Design review of a 77-residue minibinder against TP_0007

The target was the uncharacterized protein TP_0007 from Treponema pallidum.

Target sequence: MLALAEDSTIKAIVVSQAVPGVSKAFGIIKSKRPDVLLFAGEPLEPVEMLQESADIVVSQDYLFGGYAVPWVAERMGARTLVHVSFPRHMSYPGLRVRRTVMRAACTDLGLSFAHEEAPDPVDGVSDGELEDFFHKTIVKWIKKYGKETLFYCTNDAHNRPLISALLKYGGMLIGATIFDYADALGVHYAELEDVYKIREKVEKSLVASAQRGALD

Starting binder sequence: MKELKGEIRKIEKEIERMIKKKGKRISQVYLFGRVLVLITEDGEVLVFNLPKHEDANYYEAELDKEKNEVVVTPYKL

In silico complex, binder last:
């Protein structure tokens, strides 16, 4: 791979399966030949490492995840999928590809697709400001799209405040972890606690919230 | 069936046009349900919705790398 960068006629290097070590090699090549396009497919290293030096990183997880989320949404009874993101995430090629596949998947599955913006968590927005945003805005989104709407957030920081709003106003969410639900419900857990015990606590709290009419 | 094959042929021609006009080569083809995904060798991703039709409950997509062509075949299983 490094020998290819010594050939001045080479304009692009494509690695169809990015095994461990590719991110380091791409870093060396980019430092010597910033004009060479570096493409990494099917990464076996963390995508974030490859994105530091590769011009394009494509994994099947972005493609499959793009279809899988609408597929699950349809089976949950959603009629609309709302993709919640912000400009910084939509500047990342992999996330744009996933959104494009999600839109096509919604068409395939008979769901309406929409994109909505929420504040970028790194723009100095406090947790309280995110919560205020979602509590005010979810009412508008439910009026616009209906209660059979599934929301998908590209940033984990949006999951907790969105869950908090959904518990109050209704709607569906996918992509959140059990820890996001625990935080939004005020369920205590220890870092070393078994995931299944945490799930059990969260499920009990969700039942209690549903009995108060907070959830569908 | 004639309308289905015509719609598929339009998609195949659009792919061919994009390839020839931009000088691109297709490296990978994926099919999720009726969602066709093409990846070019320079990393561009192209996404197409295949028709929903009573005569097409299953699709296959084949990439001929030598000809740089994608052929989409509908089936009724």
């Amino acid at each position: 791979m490094l020998a290819l960068a010594e050939d001045s006629t080479i304009k692009a290097i494509v690695v169809s399966q990015a095994v461990p070590g590719v991110s380091k090699a791409f870093g060396i090549i980019k430092s010597k030949r910033p004009d060479v396009l570096l493409f990494a497919g099917e990464p076996l290293e963390p995508v974030e490492m490859l994105q530091e030096s590769a011009d394009i990183v494509v994994s099947q997880d972005y493609l499959f995840g793009g279809y899988a989320v609408p597929w699950v949404a349809e089976r949950m009874g959603a009629r609309t999928l709302v993709h919640v993101s912000f400009p910084r995430h939509m500047s990342y090629p992999g996330l744009r590809v996933r959104r494009t596949v999600m839109r096509a998947a919604c068409t395939d599955l008979g769901l309406s697709f929409a994109h909505e913006e929420a504040p970028d968590p790194v723009d100095g927005v406090s947790d309280g400001e995110l919560e205020d945003f979602f509590h005010k805005t979810i009412v508008k989104w439910i009026k616009k799209y209906g209660k059979e709407t599934l929301f998908y957030c590209t940033n984990d920081a949006h999951n907790r405040p969105l869950i908090s709003a959904l518990l109050k106003y209704g709607g569906m969410l996918i992509g959140a972890t059990i820890f996001d639900y625990a935080d939004a419900l005020g369920v205590h857990y220890a870092e070393l606690e078994d995931v299944y015990k945490i799930r059990e606590k969260v499920e009990k709290s969700l039942v209690a919230s549903a009995q108060r009419g907070a959830l569908d | 069936m004639k309308e289905l094959k015509g719609e598929i042929r339009k998609i195949e021609k659009e792919i061919e046009r994009m390839i020839k006009k931009k000088g691109k080569r297709i490296s990978q083809v994926y099919l999720f349900g009726r969602v066709l995904v093409l990846i070019t060798e320079d990393g561009e991703v192209l996404v197409f919705n295949l028709p929903k039709h009573e005569d097409a409950n299953y699709y296959e997509a084949e990439l001929d790398k030598e000809k740089n062509e994608v052929v989409v075949t509908p089936y009724k299983l």

Nothing was measured at the bench: all structures and effects on binding were a model's predictions.

1. The first candidate carried p.Lys24Gln/p.Val37Pro/p.Val45Thr/p.Ala61Lys. Binder Val37, in strand 2, rested on target Leu63, and binder Val45, in strand 3, on target Val97; the other two positions had no stable contact. The set was predicted to be neutral, and the starting design remained the current lead. Binder Pro37 and Thr45 kept the same partners, suggesting that both sites could accept another compact side chain.

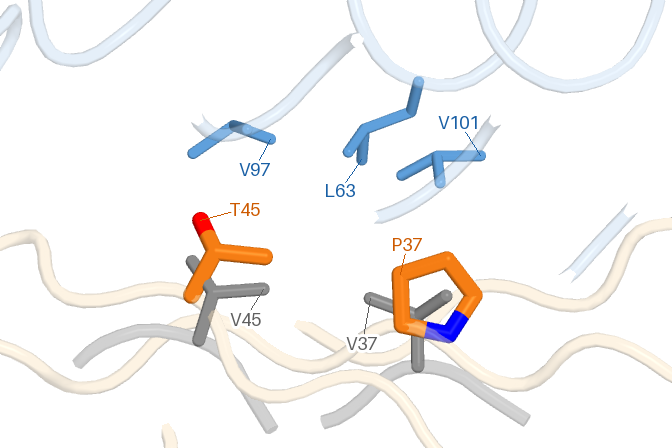
Edits p.Val45Thr/p.Val37Pro, with old side chains in gray, new ones in orange, and target Leu63, Val97 and Val101 in blue. Only one of the repeated predictions is pictured each time, with dashes for its possible hydrogen bonds; the text counts only contacts that most of the models share.

2. Next came p.Tyr30Ile/p.Thr40Asn/p.Gly43Leu/p.Val47Thr. Binder loop residue Tyr30 lay against target Gln60 and Leu63, and binder Val47, in strand 3, against target Thr100. Binder Gly43 grazed target Ile56 and Val58, while binder Thr40 had no regular partner. By the model, this candidate was less likely to bind, and it was dropped. It could not be placed reliably on the target, so no single edit could be blamed.

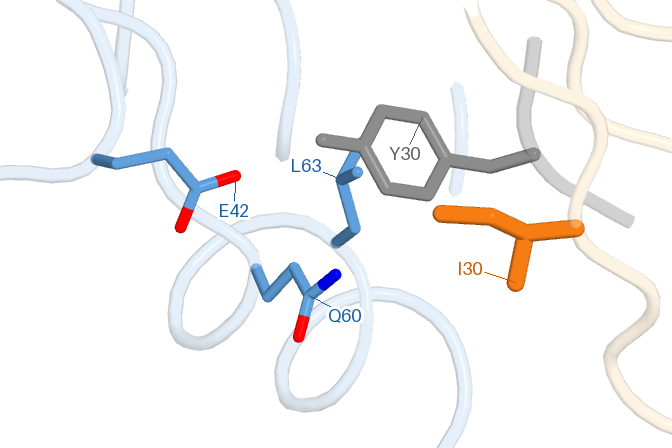
Edit p.Tyr30Ile with target Glu42, Gln60 and Leu63.

3. In p.Gln28Glu/p.Glu54Lys, the binder residues replaced were Gln28 in strand 1, which brushed target Glu42, and a loop glutamate with no lasting contact. The predicted effect was neutral, and neither edit was kept. Binder Glu28 only skimmed target Gln60. Binder Lys52 gained a hydrogen bond to the backbone of target Thr107 and contact with target Asp108, without evident benefit.

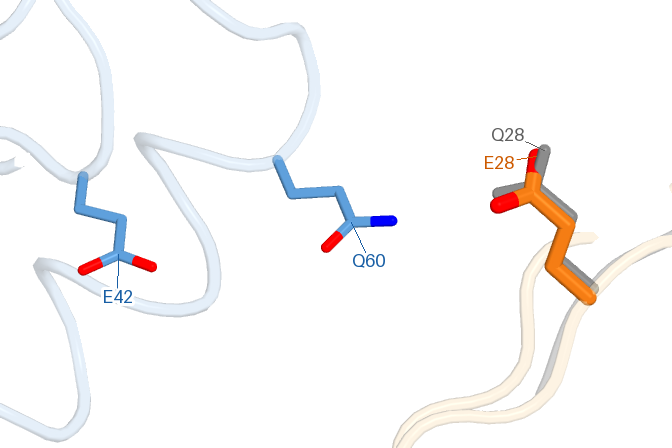
Edit p.Gln28Glu with target Glu42 and Gln60.

4. This candidate combined p.Met18Gln/p.Tyr30Arg/p.Val37Pro/p.Val71Ile. Binder Tyr30 touched target Gln60 and Leu63, and binder Val37 shared that leucine; binder Met18 (helix 1) and Val71 (strand 5) made no consistent contact. The combination was predicted to be beneficial, and all four edits entered the current lead. Binder Arg30 formed a salt bridge with target Asp61 and, like binder Pro37, still met target Leu63. Binder Ile39 also reached that leucine, and binder Val35 gained target Ala105. Arginine plausibly suited the site by laying its hydrocarbon stem on the leucine and offering its charged tip to the aspartate, although its contribution was not isolated.

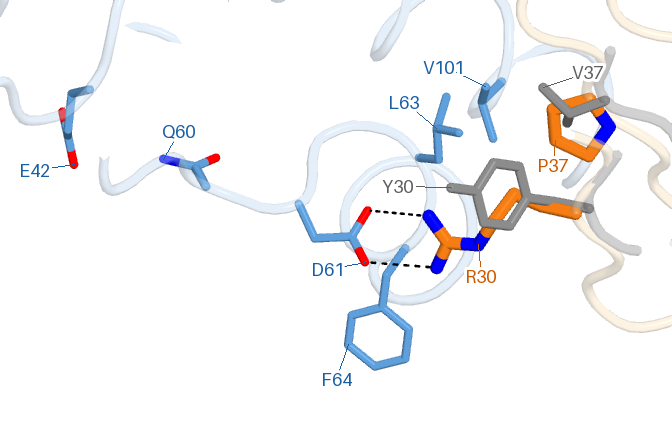
Edits p.Tyr30Arg/p.Val37Pro with target residues including Gln60, Asp61 and Leu63.

5. The edits p.Arg30Leu/p.Phe32Arg/p.Val47Ser/p.Asn49Lys all fell at the interface. Binder Arg30 paired with target Asp61, and Phe32, in the same binder loop, nestled against target Leu63, Phe64 and Tyr67. In binder strand 3, Val47 met target Thr100, while Asn49 touched target Ala104 and Thr107 and hydrogen-bonded to the alanine's backbone. The model rated the candidate far less likely to bind, and it was discarded. No dependable binding arrangement emerged; putting a charge on a hydrophobic patch while removing a salt bridge was one possible cause.

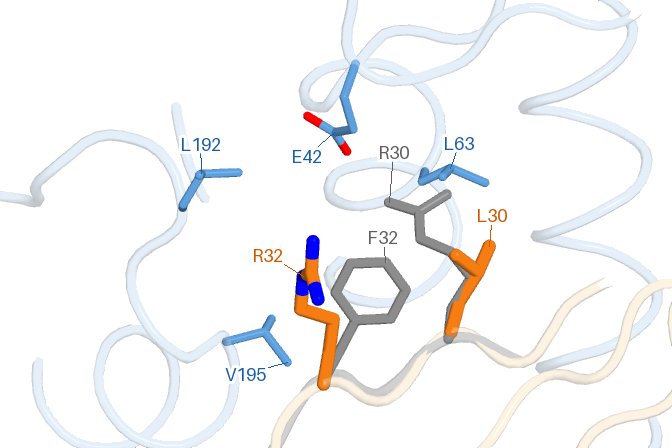
Edits p.Phe32Arg/p.Arg30Leu with target Glu42, Leu63, Leu192 and Val195.

6. With p.Phe32Ile/p.Val35Met, two hydrophobic side chains changed shape. Binder Phe32 covered target Leu63, Phe64 and Tyr67, and binder Val35, in strand 2, sat among target Tyr67, Ala104, Ala105 and Asp108. The pair was predicted to be strongly deleterious and was not retained. The binder's position became uncertain, suggesting that hydrophobicity alone was insufficient at one or both sites.

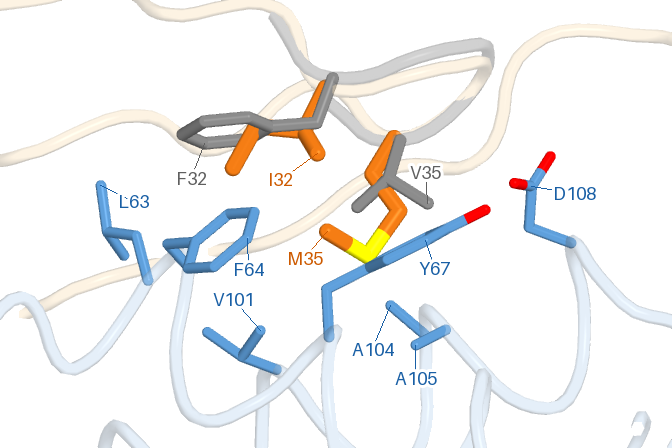
Edits p.Val35Met/p.Phe32Ile with target residues including Leu63, Phe64, Tyr67 and Ala104.

7. The candidate p.Phe32Lys/p.Arg34Asn/p.Val35Trp/p.Val45Trp altered binder Phe32 and Val35, both beside target Tyr67, and binder Val45, on target Val97. It also replaced binder loop residue Arg34, which held target Asp108 through a salt bridge, packing and hydrogen bonds involving the backbone. Binding was much less likely, by the model, and the current lead stood. There was no trustworthy complex to inspect, so lost aromatic packing, lost charge pairing and crowding by tryptophan all remained possible.

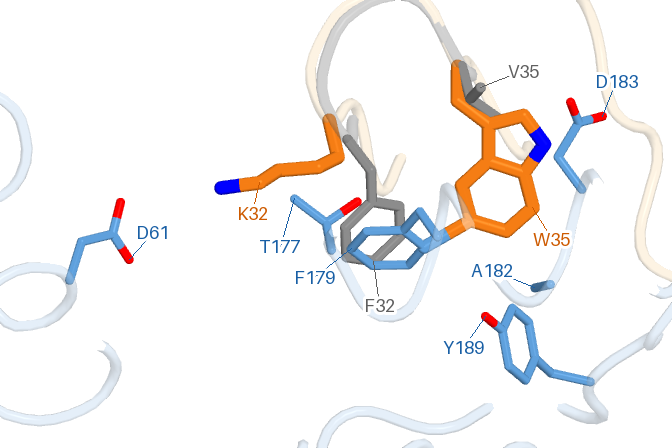
Edits p.Val35Trp/p.Phe32Lys with target residues including Asp61, Phe179, Asp183 and Tyr189.

8. The pair p.Val35Leu/p.Asn49Arg changed two binder residues that met at target Ala104, the valine by packing and the asparagine also by a hydrogen bond to its backbone. A large deleterious effect was predicted, and both edits were left behind. The model found no convincing placement. Because alanine leaves the surface of a helix close at hand, longer side chains may have held the binder away from it.

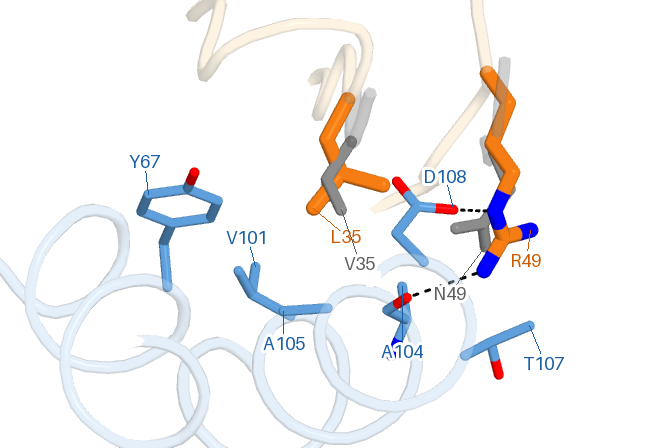
Edits p.Val35Leu/p.Asn49Arg with target residues including Ala104, Ala105, Thr107 and Asp108.

9. In p.Arg30Trp/p.Phe32Trp, tryptophans replaced the binder arginine paired with target Asp61 and the binder phenylalanine on target Leu63, Phe64 and Tyr67. This candidate was far less likely to bind, by the model, and was set aside. Its contacts could not be assigned with confidence. The larger rings may not have fitted, and tryptophan could not supply the salt bridge.

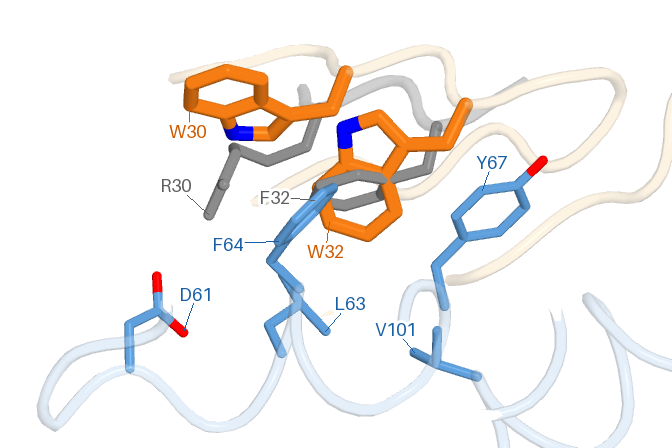
Edits p.Phe32Trp/p.Arg30Trp with target Asp61, Leu63, Phe64, Tyr67 and Val101.

10. The same loop received p.Arg30Met/p.Gly33Asn. Binder Arg30 engaged target Asp61 and Leu63, whereas binder Gly33 only grazed target Tyr67 and Asp108. The edits were predicted to be deleterious and were not kept. Binder Met30 lay on target Gln60 and Leu63, binder Asn33 hydrogen-bonded to target Tyr67 and Asp108, and binder Gln28 did so to target Gln60. These gains apparently failed to offset the loss of the Asp61 salt bridge to the target and of a backbone hydrogen bond from binder Arg34 to target Asp108.

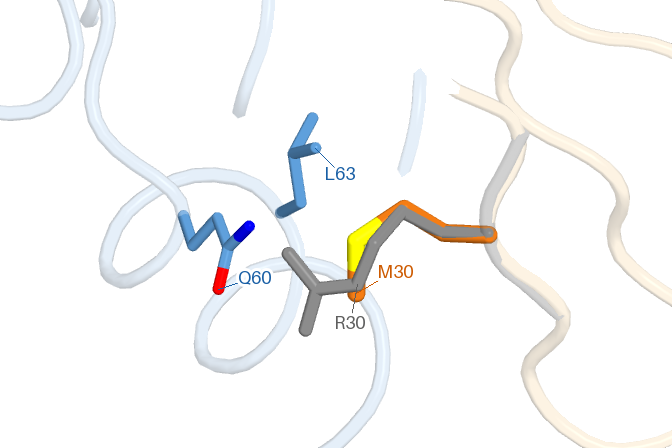
Edit p.Arg30Met with target Gln60 and Leu63.

11. The edits p.Arg30Ile/p.Val45Tyr replaced binder Arg30, on target Asp61 and Leu63, and binder Val45, on target Val97. By the model, binding became much less likely, so the current lead was unchanged. Binder Ile30 scarcely reached target Leu63, while binder Tyr45 spanned target Leu63 and Val97. Target Glu48 gained a salt bridge with binder Lys24 and a backbone hydrogen bond with binder Asp42, but the two acidic side chains lay close together. That repulsion and the missing arginine contacts may both have contributed.

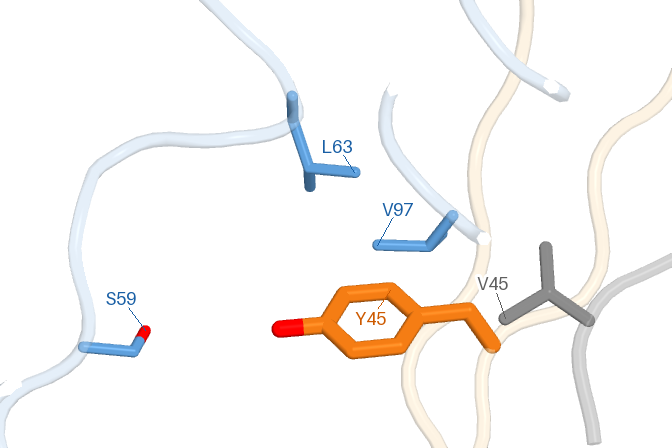
Edit p.Val45Tyr with target Ser59, Leu63 and Val97.

12. The candidate p.Ser27Ala/p.Arg30Tyr changed a serine in binder strand 1 that lacked a stable partner, and restored tyrosine where binder Arg30 met target Asp61 and Leu63. It was predicted to be deleterious and went no further. Binder Tyr30 retained only target Leu63, binder Ala27 brushed target Pro46 and Met49, and binder Ile39 moved from target Leu63 to Pro46. The result again suggested that the positive charge at binder position 30 mattered, though the second edit prevented a clean test.

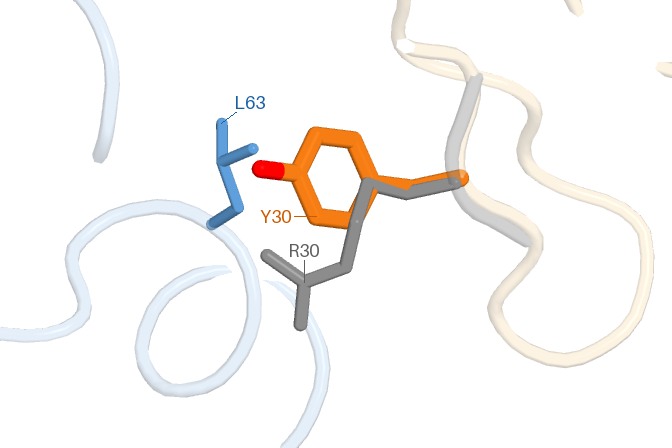
Edit p.Arg30Tyr with target Leu63.

13. Rings were introduced by p.Val35Phe/p.Asn49His. Binder Val35 occupied the space among target Tyr67, Ala104, Ala105 and Asp108, and binder Asn49 adjoined target Ala104 and Thr107. The prediction was strongly deleterious, and the pair was dropped. No reliable docking resulted. As in candidate 8, extra bulk against this target helix was a plausible cause.

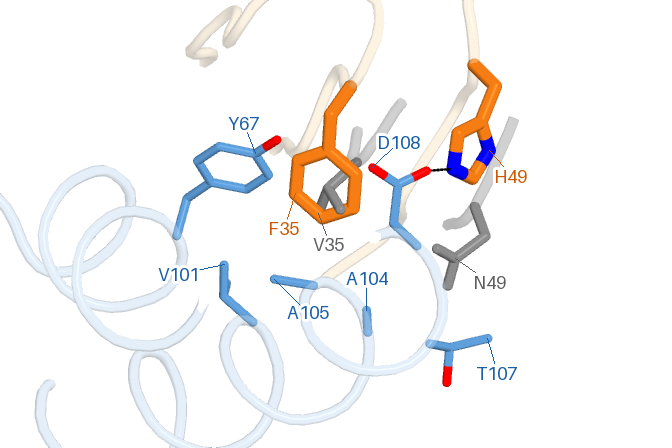
Edits p.Val35Phe/p.Asn49His with target residues including Tyr67, Ala104, Ala105 and Thr107.

14. Next, p.Arg34Phe/p.Val47Ser replaced the binder arginine that gripped target Asp108 and the binder valine resting on target Thr100. The model judged this candidate far less likely to bind, and it was not adopted. Its position on the target was unresolved. Phenylalanine could not pair with a carboxylate and serine offered less packing surface, so either edit might have been responsible.

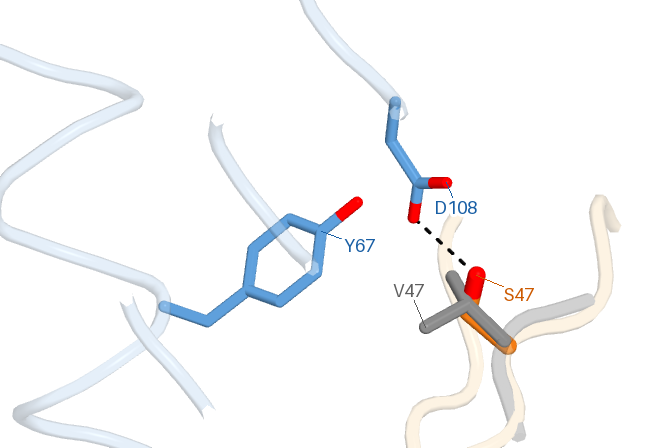
Edit p.Val47Ser with target Tyr67 and Asp108.

15. The pair p.Ala61Val/p.Leu77Asn involved binder Ala61, in strand 4, and the binder's C-terminal Leu77, neither of which consistently touched the target. The candidate was more likely to bind, by the model, and became the current lead. The new residues made no stable target contact either, so the contacts did not explain the gain. Valine's preference for strands, or a more polar chain end, might have helped the fold.

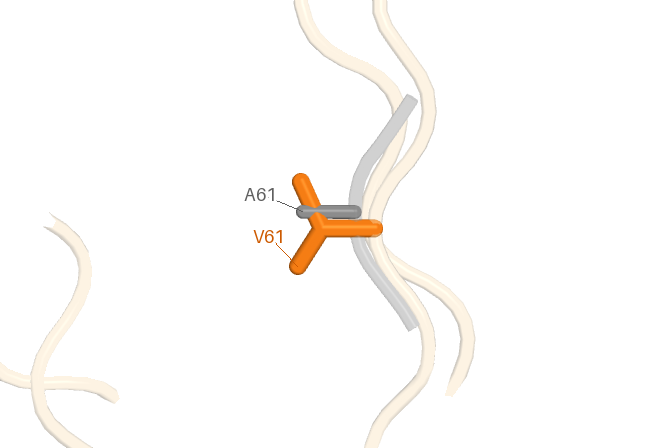
Edit p.Ala61Val, with no target residue near enough to draw.

16. In p.Val35Phe/p.Val47Tyr, aromatics replaced binder Val35, beside target Tyr67, Ala104, Ala105 and Asp108, and binder Val47, on target Thr100. Together they were predicted to be highly deleterious, and neither was carried forward. The model could not settle on a bound arrangement. Crowding was a reasonable inference, consistent with the earlier enlargements of binder position 35, although each had come with other edits.

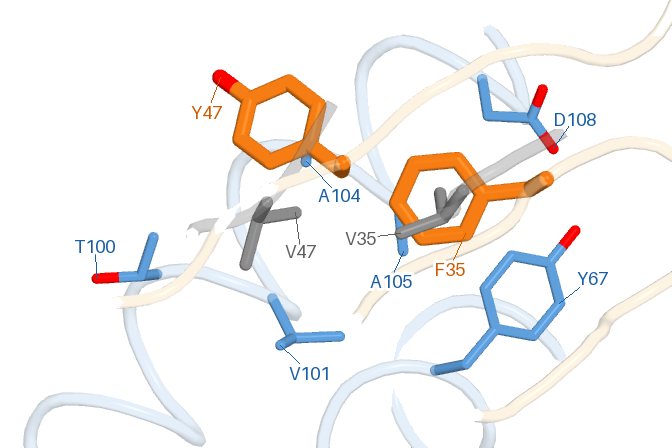
Edits p.Val35Phe/p.Val47Tyr with target residues including Tyr67, Thr100, Ala104 and Ala105.

17. The edits p.Lys24Gln/p.Leu38Val affected binder Lys24, in a loop, and binder Leu38, in strand 2, both without lasting target contacts. A slight beneficial effect was predicted, and both joined the current lead. Neither new residue gained a steady partner, leaving the reason unclear. The glutamine had also appeared in neutral candidate 1, but among different edits, so the credit could not be assigned.

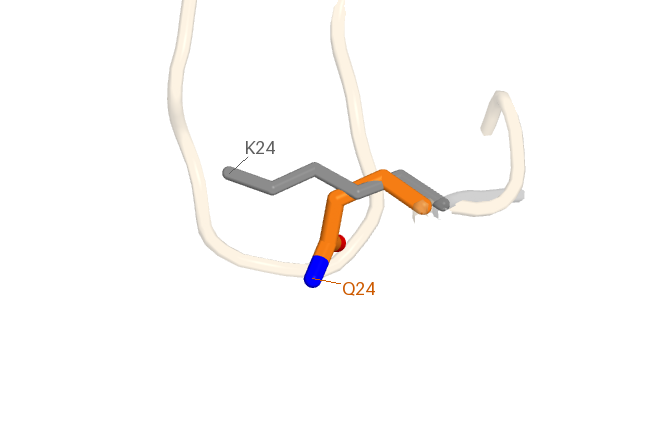
Edit p.Lys24Gln, with no target residue within drawing range.

18. The candidate p.Phe32Asn/p.Gly33Tyr moved the aromatic ring one place along the binder loop. Binder Phe32 had lain on target Leu63, Phe64 and Tyr67, and binder Gly33 had lightly touched target Tyr67 and Asp108. Binding was far less likely, by the model, and the edits were discarded. No credible complex was obtained; the tyrosine presumably could not replace the lost ring, or the loop needed glycine's flexibility.

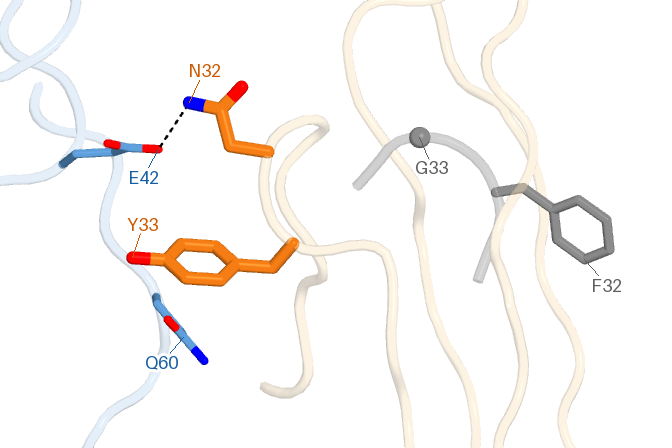
Edits p.Phe32Asn/p.Gly33Tyr with target Glu42 and Gln60.

The best design overall was candidate 17, which had accumulated p.Met18Gln/p.Lys24Gln/p.Tyr30Arg/p.Val37Pro/p.Leu38Val/p.Ala61Val/p.Val71Ile/p.Leu77Asn. By the model, it was far more likely to bind than the starting design, and its interface was predicted with moderate confidence.

Final binder sequence: MKELKGEIRKIEKEIERQIKKKGQRISQVRLFGRVLPVITEDGEVLVFNLPKHEDANYYEVELDKEKNEVIVTPYKN

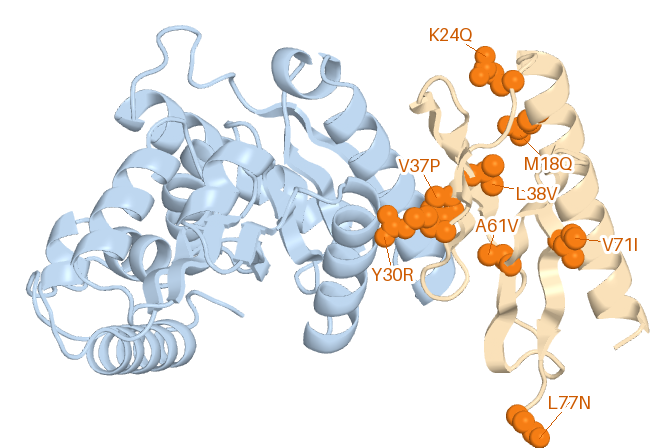
The whole final complex, with the target in pale blue, the binder in pale orange and side chains that differ from the start as orange spheres.

The predictions favored a close hydrophobic fit against the target's helices, flanked by salt bridges. At the center, binder Phe32 covered target Leu63, Phe64 and Tyr67, and the small, branched binder Val35 fitted beside target Tyr67, Ala104 and Ala105. On the flanks, binder Arg30 paired with target Asp61 and binder Arg34 with target Asp108. Modestly sized side chains completed the surface: binder Pro37 and Ile39 on target Leu63, binder Val45 on target Val97, where threonine also appeared tolerated, and binder Val47 on target Thr100. The short, polar binder Asn49 hydrogen-bonded to the backbone of target Ala104.

The predictions disfavored candidates that removed either of those binder arginines, replaced binder Phe32, Gly33 or Val47, or enlarged binder Val35, Val45 or Asn49, even when new contacts appeared. Because every candidate combined edits, these preferences were inferred from patterns. With that binding face intact, the predictions left room for improvement at positions that made no steady contact with the target.